Target, a thioesterase from Candidatus Desantisbacteria: MNMAEKFEIEIRVPYAHTDLMATVYYSHYFEYFERARVELLRHIGFSHKKLEQGGTCLVVTEAFCKYLRPARYDDVLILRPWIADVGSASVLIEYEILNKETGAIVTKGSTKLAFVDGKGKVCRAPQDMAERLKQEIQS

Starting minibinder, 63 residues: MSKEILEKAVKVVLSPFSSADQDISHRLVGFIGPDGNEYVRVRVEHKGKEVADEIIKIADLEQ

Co-folded model of the target and the binder:
Amino acid sequence: MNMAEKFEIEIRVPYAHTDLMATVYYSHYFEYFERARVELLRHIGFSHKKLEQGGTCLVVTEAFCKYLRPARYDDVLILRPWIADVGSASVLIEYEILNKETGAIVTKGSTKLAFVDGKGKVCRAPQDMAERLKQEIQS
Amino acid sequence: MSKEILEKAVKVVLSPFSSADQDISHRLVGFIGPDGNEYVRVRVEHKGKEVADEIIKIADLEQ
């Protein structure tokens, strides 16, 4: 049963993210996904700084976003990223974003990222990272 | 693709839709075209129906 604990972070929606409709414009949800992804990877030991020092970075190759409910200025959003799949040179991360006050799902999405080397070529995930990412799925 | 490229591509393709609209989804896929340039394909559904399928040259978004 119970993997009751989920990794999550919170953000408060600033005015700068809202448009004339007083709601968060679609493109800002990729910023929310990115923030969640960076903090998840840091949490499991693979900050972007550490990856870059090892000669590897992550590049988004595919993205998906489904908008279920709007978010508005000053809403507090709960961002829940998780590792959904790990390939030899890629990782799939899925996301849910909830309104903290109402509990309603605002957005669902995913990003597929490729590992690339210093020449910009797709490369294998570092072995230790791949193993740790796979453990995250199994938990 | 960078976050900035994803955001710009969404802004271009989703501009006809209000940020308050529900049941909109989109999928973006980056690829290298036969001319060697980078592209992103953006497909949009609204209430389960495809309403857009656009291919955008990434260099055009970087300007």
């Amino acid at each position: 049963m119970n993997m009751a604990e989920k990794f999550e972070i919170e953000i408060r929606v600033p005015y700068a993210h809202t448009d004339l409709m007083a709601t968060v414009y679609y493109s800002h949800y990729f910023e929310y996904f990115e923030r969640a992804r960076v903090e998840l990877l840091r949490h499991i030991g693979f900050s972007h700084k550490k990856l870059e020092q090892g000669g590897t970075c992550l590049v988004v190759t595919e993205a998906f976003c489904k908008y279920l409910r709007p978010a508005r200025y000053d809403d507090v959003l709960i961002l829940r990223p998780w590792i959904a799949d790990v390939g030899s040179a890629s990782v799939l991360i899925e996301y849910e974003i909830l309104n903290k006050e109402t509990g309603a799902i605002v957005t669902k999405g995913s990003t597929k990222l490729a590992f690339v080397d210093g020449k910009g070529k797709v490369c294998r995930a570092p072995q230790d990272m791949a193993e740790r990412l796979k453990q995250e799925i199994q938990s | 693709m960078s976050k900035e490229i994803l955001e710009k591509a969404v802004k271009v393709v989703l501009s006809p839709f209000s940020s308050a609209d529900q049941d909109i989804s989109h999928r973006l896929v980056g690829f290298i075209g036969p001319d060697g340039n980078e592209y992103v394909r953006v497909r949009v559904e609204h209430k389960g129906k495809e309403v857009a399928d656009e291919i955008i040259k990434i260099a055009d978004l970087e300007q």

The site comprised a target strand from Val60 to Tyr67, a helical face bearing Tyr26, Ser27, Phe30, Glu31 and Glu34, and nearby loops. The binder paired its first strand with the target strand, laid its first helix on the helical face, and reached target Asp19 and Thr23 with the connecting loop. All structures and outcomes here were predicted by a model, not measured.

## Candidate 1: D21K

Binder Asp21, in the connecting loop, only grazed target Tyr26. With lysine there, the candidate ranked level with its parent, the starting design, and was set aside. Lys21 formed a salt bridge with target Asp19, hydrogen-bonded to Thr23 and touched Pro70. Binder Ser19 lost its own bonds to Asp19 and Thr23, so the changes may have cancelled.

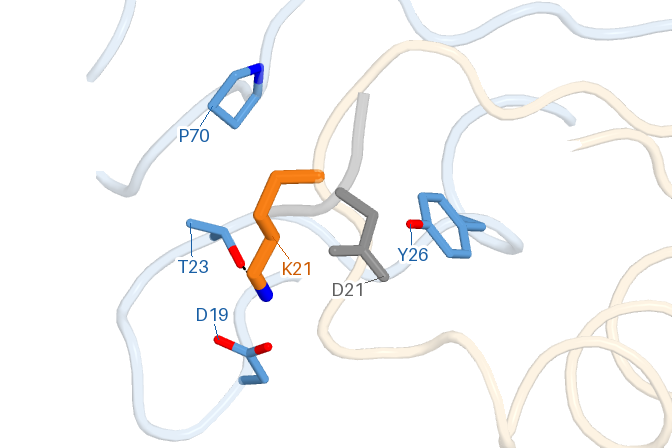
D21K beside target Asp19, Thr23, Tyr26 and Pro70, with the old side chain gray, the new one orange and target residues blue. Here and below, any dashes link polar atoms that lie close in one sampled model; the text counts only contacts that most of the models share.

## Candidate 2: S25R, R27W

On the binder strand, Ser25 lay against target Phe64 and Lys66, and Arg27 against Phe64. The pair was computed to be unfavorable. The larger side chains found no new partners, and arginine beside target Lys66 may have added repulsion.

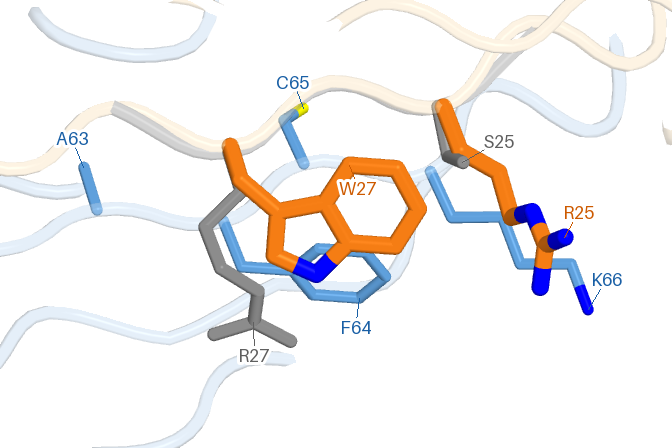
S25R and R27W opposite target Ala63 to Lys66.

## Candidate 3: A20I, Q22S

Binder loop residue Ala20 skimmed target Thr23 and Pro70, while Gln22 skimmed Tyr67, Leu68 and Pro70. The replacements were predicted to be tolerated, without gain, and the parent stayed. Ile20 bonded to target Tyr26 through its backbone, but neither new side chain packed closely.

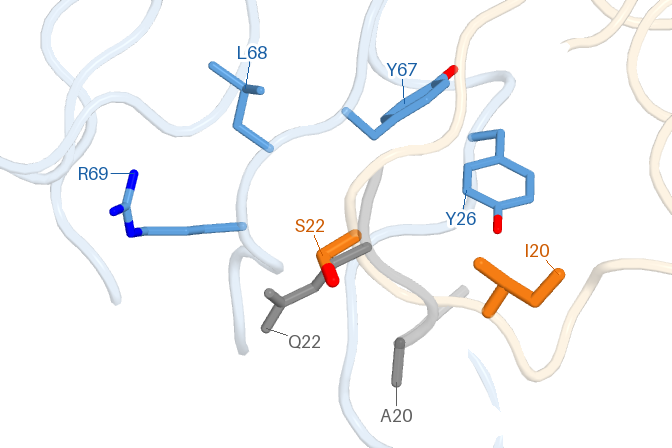
A20I and Q22S near target Tyr26, Tyr67, Leu68 and Arg69, with the old binder overlaid on the new pose.

## Candidate 4: K3L, D21K

Binder Lys3, in the helix, touched target Glu31 and formed a salt bridge with Glu34; Asp21 grazed target Tyr26. This candidate ranked better and became the parent. Leu3 stayed against both glutamates and reached target Phe30, while Lys21 repeated its earlier contacts. Since D21K alone had been neutral, nonpolar packing by Leu3 probably outweighed the lost salt bridge, perhaps with help from Lys21.

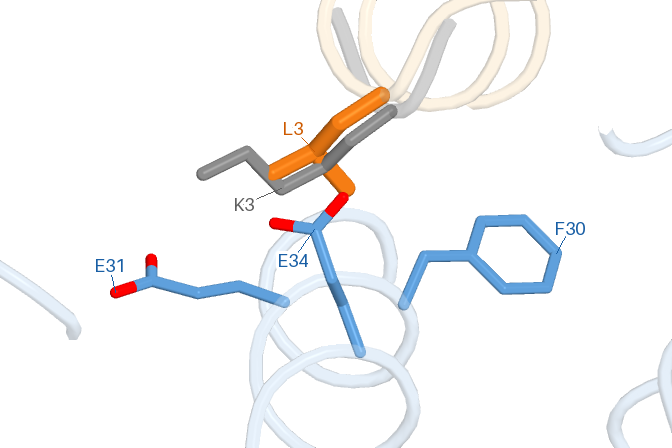
K3L beside target Phe30, Glu31 and Glu34.

## Candidate 5: E7M

Binder Glu7, in the helix, rested on target Ser27, near the like charge of Glu31. The ranking hardly moved, and methionine was not kept. Met7 retained the Ser27 contact, and removing the repulsion apparently mattered little here.

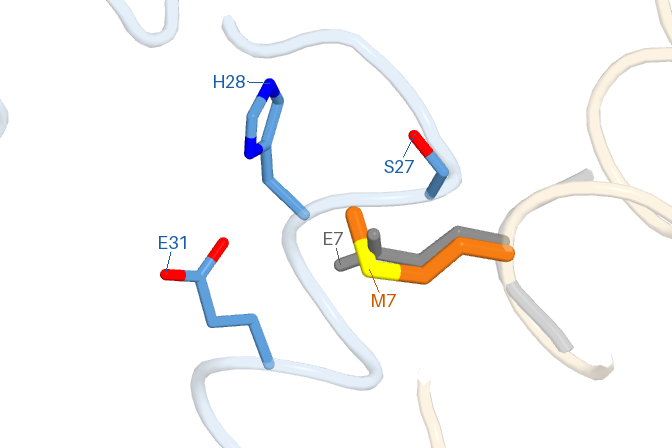
E7M near target Ser27, His28 and Glu31.

## Candidate 6: L14W

Binder Leu14, late in the helix, leaned on target Tyr26. Tryptophan came out ahead in the prediction and was carried forward. Trp14 itself held no stable target contact. Elsewhere, binder Leu6 gained target Ala63 and binder His26 traded target Phe30 for Tyr26, while other contacts lapsed. These shifts did not clearly explain the gain.

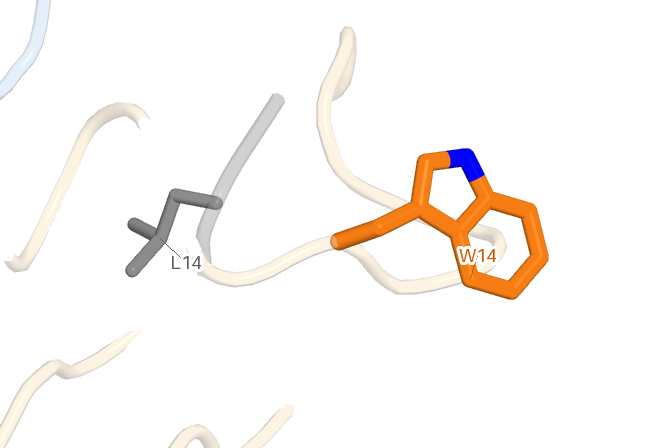
L14W, with the old binder overlaid on the new pose and no target residue near enough to draw.

## Candidate 7: L3H, A20W

Binder Leu3 touched target Phe30, Glu31 and Glu34, and the Ala20 backbone bonded to target Tyr26. The replacements were expected to reduce affinity. Yet His3 added a hydrogen bond to Glu34, and Trp20 spread over target Tyr26, Leu68, Arg69 and Pro70. A polar ring beside Phe30 or a crowded loop may have cost more than these contacts returned.

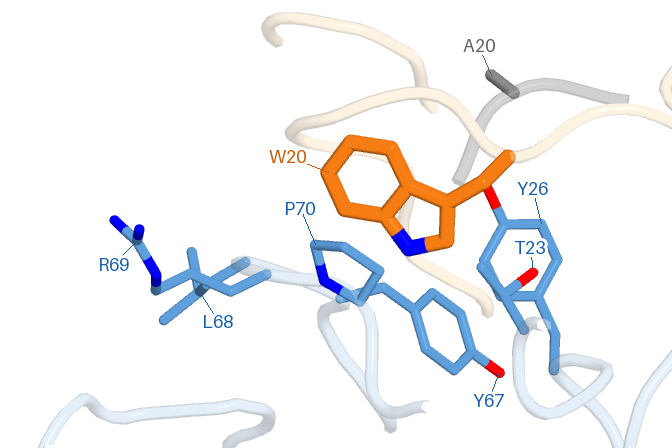
A20W among target Thr23, Tyr26 and Tyr67 to Pro70.

## Candidate 8: W14L, S15D, S18K, H26A

Binder Trp14 and Ser15 had no lasting target contact, and Ser18 brushed target Tyr26. On the strand, binder His26 touched target Tyr26, hydrogen-bonded to Tyr67 and paired with the Cys65 backbone. The set was predicted to be advantageous, and all four entered the parent.

Ala26 kept only the backbone pairing, Leu14 met both target tyrosines, Asp15 hydrogen-bonded to target Tyr25, and Lys18 stayed peripheral. The small alanine may have made room for Leu14, although no replacement was isolated.

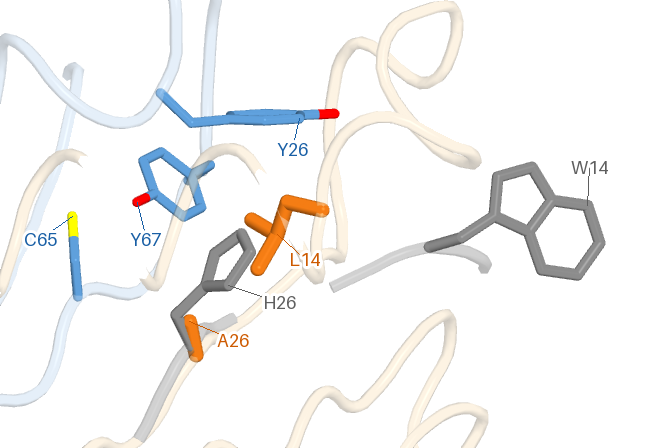
H26A and W14L around target Tyr26, Cys65 and Tyr67.

## Candidate 9: S25L, A26M

Binder Ser25 contacted target Phe64 and Lys66, and Ala26 paired with target Cys65. The candidate ranked far worse. Met26 reached target Phe30 and Tyr67, but binder Leu14 lost Tyr67, and Leu25 touched only Phe64. Bulk at position 26 plausibly competed with the helix for space.

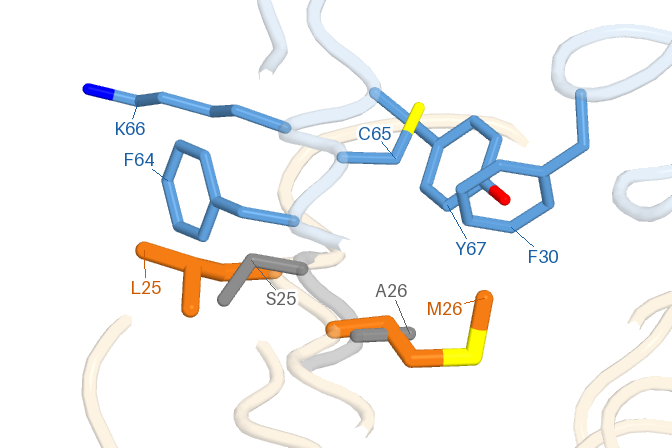
A26M and S25L with target Phe30 and Phe64 to Tyr67.

## Candidate 10: L3W, A26V

Binder Leu3 sat against target Phe30, Glu31 and Glu34, while Ala26 offered only its backbone bond. This pair came out behind in the prediction. Trp3 hydrogen-bonded to Glu34 but lost Phe30, and Val26 contacted target Phe30 and Tyr67. Either the lost packing or crowding at position 26 could have been responsible.

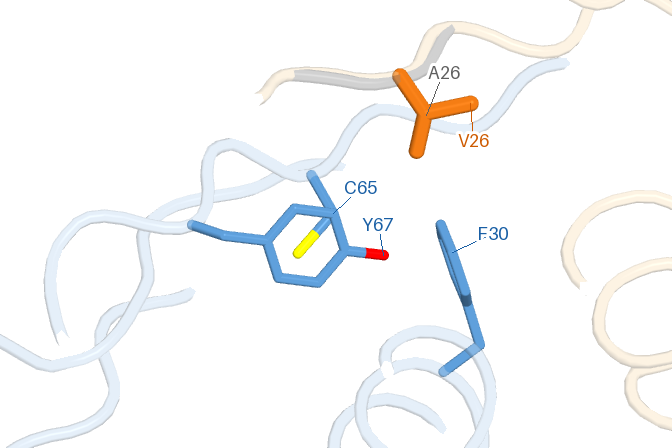
A26V beside target Phe30, Cys65 and Tyr67.

## Candidate 11: E7D, D15H, A26G, L28I

In the binder helix, Glu7 touched target Ser27 and Asp15 bonded to Tyr25. In the binder strand, Ala26 and Leu28 paired with target Cys65 and Ala63, with Leu28 also against Phe30. The set was predicted to be severely damaging. No reliable pose emerged, so contacts could not explain it. In general, glycine loosens strands and aspartate suits helices poorly.

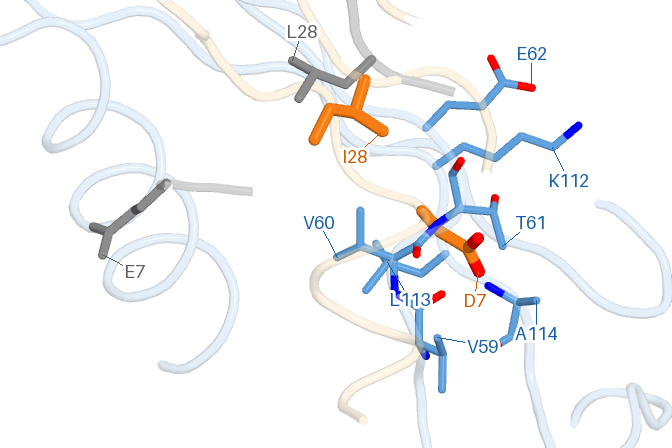
L28I and E7D laid onto the parent's pose, with target Val59 to Glu62 and Lys112 to Ala114.

## Candidate 12: I24T, L28Q

On the binder strand, Ile24 nestled against target Tyr26 and Tyr67, and Leu28 against target Phe30 and Ala63. The replacements were computed to be unfavorable. Backbone pairing survived, but Thr24 lost Tyr26 and Gln28 lost its side-chain packing. This aromatic surface probably preferred nonpolar partners.

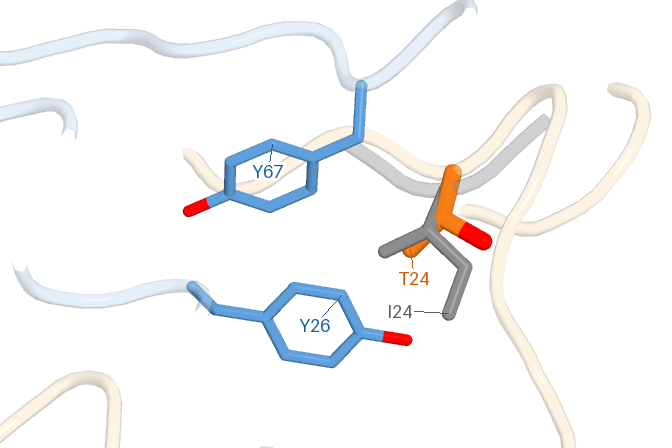
I24T beside target Tyr26 and Tyr67.

## Candidate 13: M1Q, I24V

Binder Met1 paired with the backbone of target Val60 and lay against Val60 and Thr61; Ile24 touched target Tyr26 and Tyr67. The candidate fell far behind in the prediction. Gln1 had no persistent contact, and Val24, like threonine before it, missed Tyr26. Loosening both ends of the strand pairing may have compounded the loss.

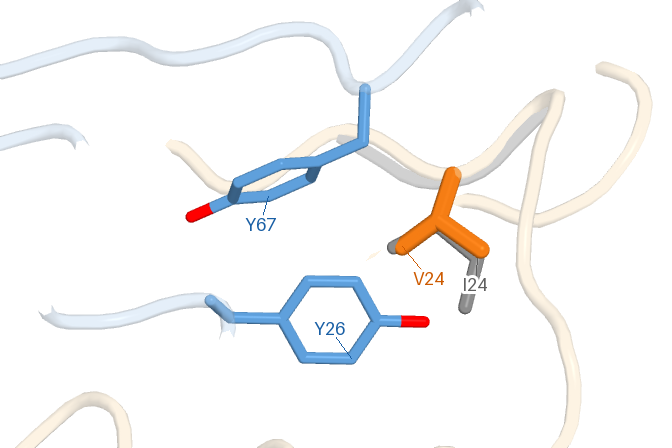
I24V beside target Tyr26 and Tyr67.

## Candidate 14: L6I, E7M

In the binder helix, Leu6 touched target Ala63, and Glu7 rested on target Ser27 near Glu31. The pair was expected to enhance affinity and joined the parent. Ile6 packed against target Phe30 and Val60, and Met7 against target Ser27 and His28. The earlier neutral result for E7M pointed toward Ile6 or a joint effect, though the parent had since changed.

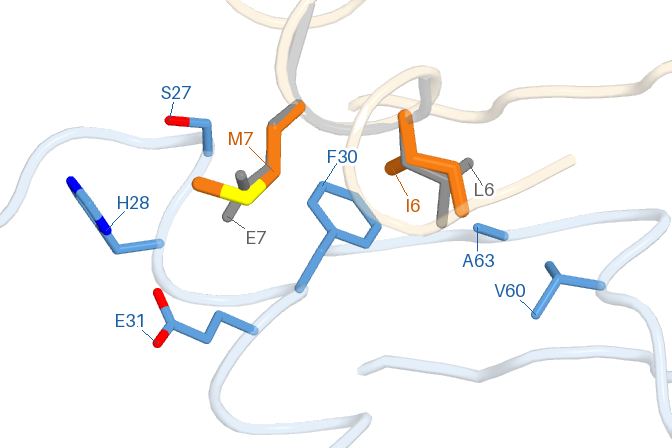
E7M and L6I with target Ser27, His28, Phe30, Glu31, Val60 and Ala63.

## Candidate 15: K11Y, A20I

Binder Lys11, in the helix, lay on target Tyr25, and Ala20 now only brushed target Tyr26. The candidate ranked better, and both replacements were kept. Tyr11 stayed on Tyr25, the Ile20 backbone bonded to Tyr26, and binder Lys21 gained target Pro70. Ring-to-ring packing, a better seated loop, or both may have helped.

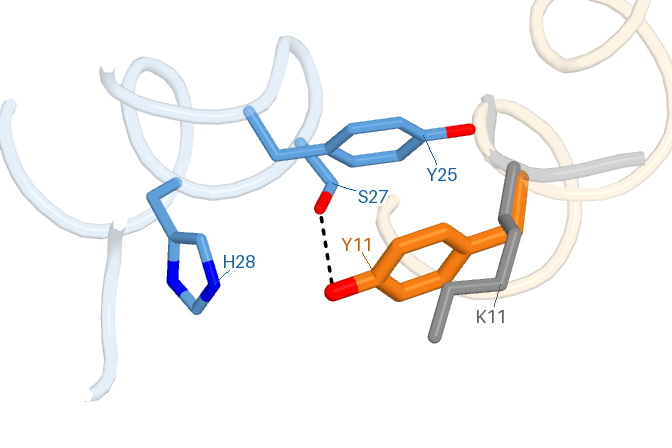
K11Y near target Tyr25, Ser27 and His28.

## Candidate 16: R27S

Binder Arg27, on the strand, lay across target Phe64. Serine was predicted to be tolerated but no better, so arginine stayed. Ser27 of the binder scarcely reached target Ala63 and Phe64, suggesting that the long side chain had contributed little.

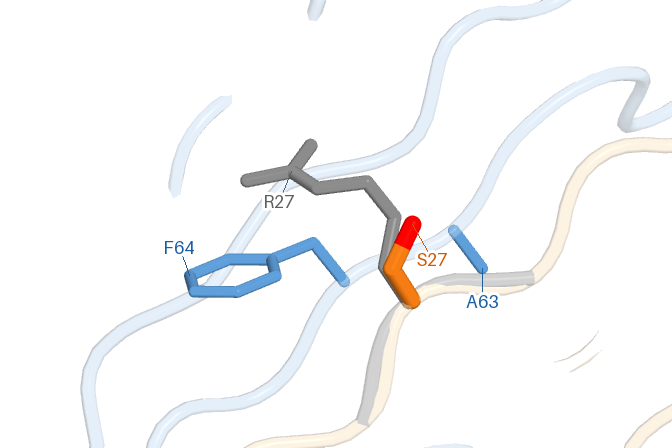
R27S opposite target Ala63 and Phe64.

## Candidate 17: K21E, D23N

Binder Lys21 formed a salt bridge with target Asp19, bonded to Thr23 and touched Met21 and Pro70. Binder Asp23 paired with the backbone of target Tyr67. The candidate ranked worse and was dropped. Asn23 preserved the pairing, whereas Glu21 kept only Pro70, making the charge reversal near Asp19 the likelier cause.

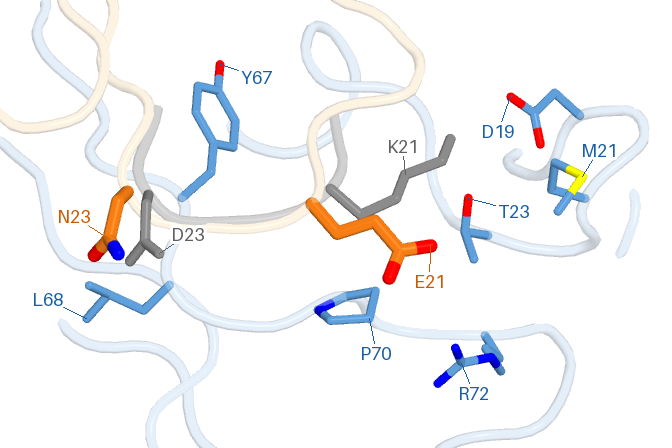
K21E and D23N with target Asp19, Met21, Thr23, Tyr67 and Pro70.

## The resulting design

Candidate 15 was the best overall and ranked far better than the start. It carried K3L, L6I, E7M, K11Y, S15D, S18K, A20I, D21K and H26A.

Its sequence: MSLEIIMKAVYVVLDPFKSIKQDISARLVGFIGPDGNEYVRVRVEHKGKEVADEIIKIADLEQ

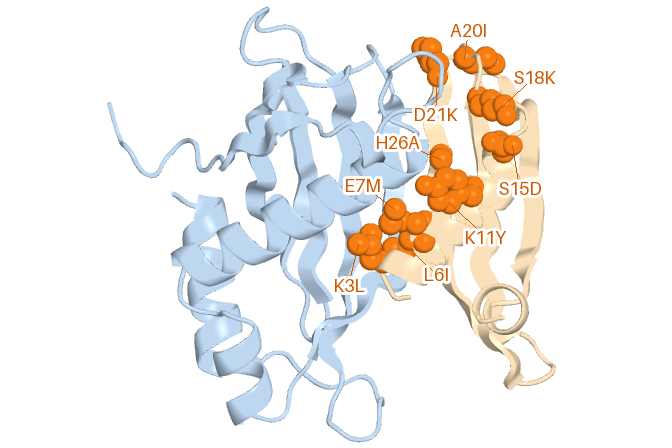
The final complex, with the target pale blue, the binder pale orange and side chains that differ from the start as orange spheres.

The predictions favored a binder whose backbone at positions 23, 24, 26, 28 and 30 paired with the target strand, with Met1 holding target Val60. Medium-sized nonpolar side chains covered the aromatic surface: binder Leu3, Ile6, Val10 and Leu28 on target Phe30, and binder Ile24 on target Tyr26 and Tyr67. At the edge, the favored design set binder Tyr11 and Asp15 against target Tyr25, and a lysine at position 21 toward target Asp19. Alanine suited binder position 26, while position 27 accepted arginine or serine.

Most replacements came in groups, so the cautions are inferences. The predictions disfavored candidates with methionine, valine or glycine at binder position 26, rings at 3, larger residues at 25, shorter ones at 24, glutamine at 1 or 28, or glutamate at 21. They favored side chains that fitted the available space over bulk that merely added contacts.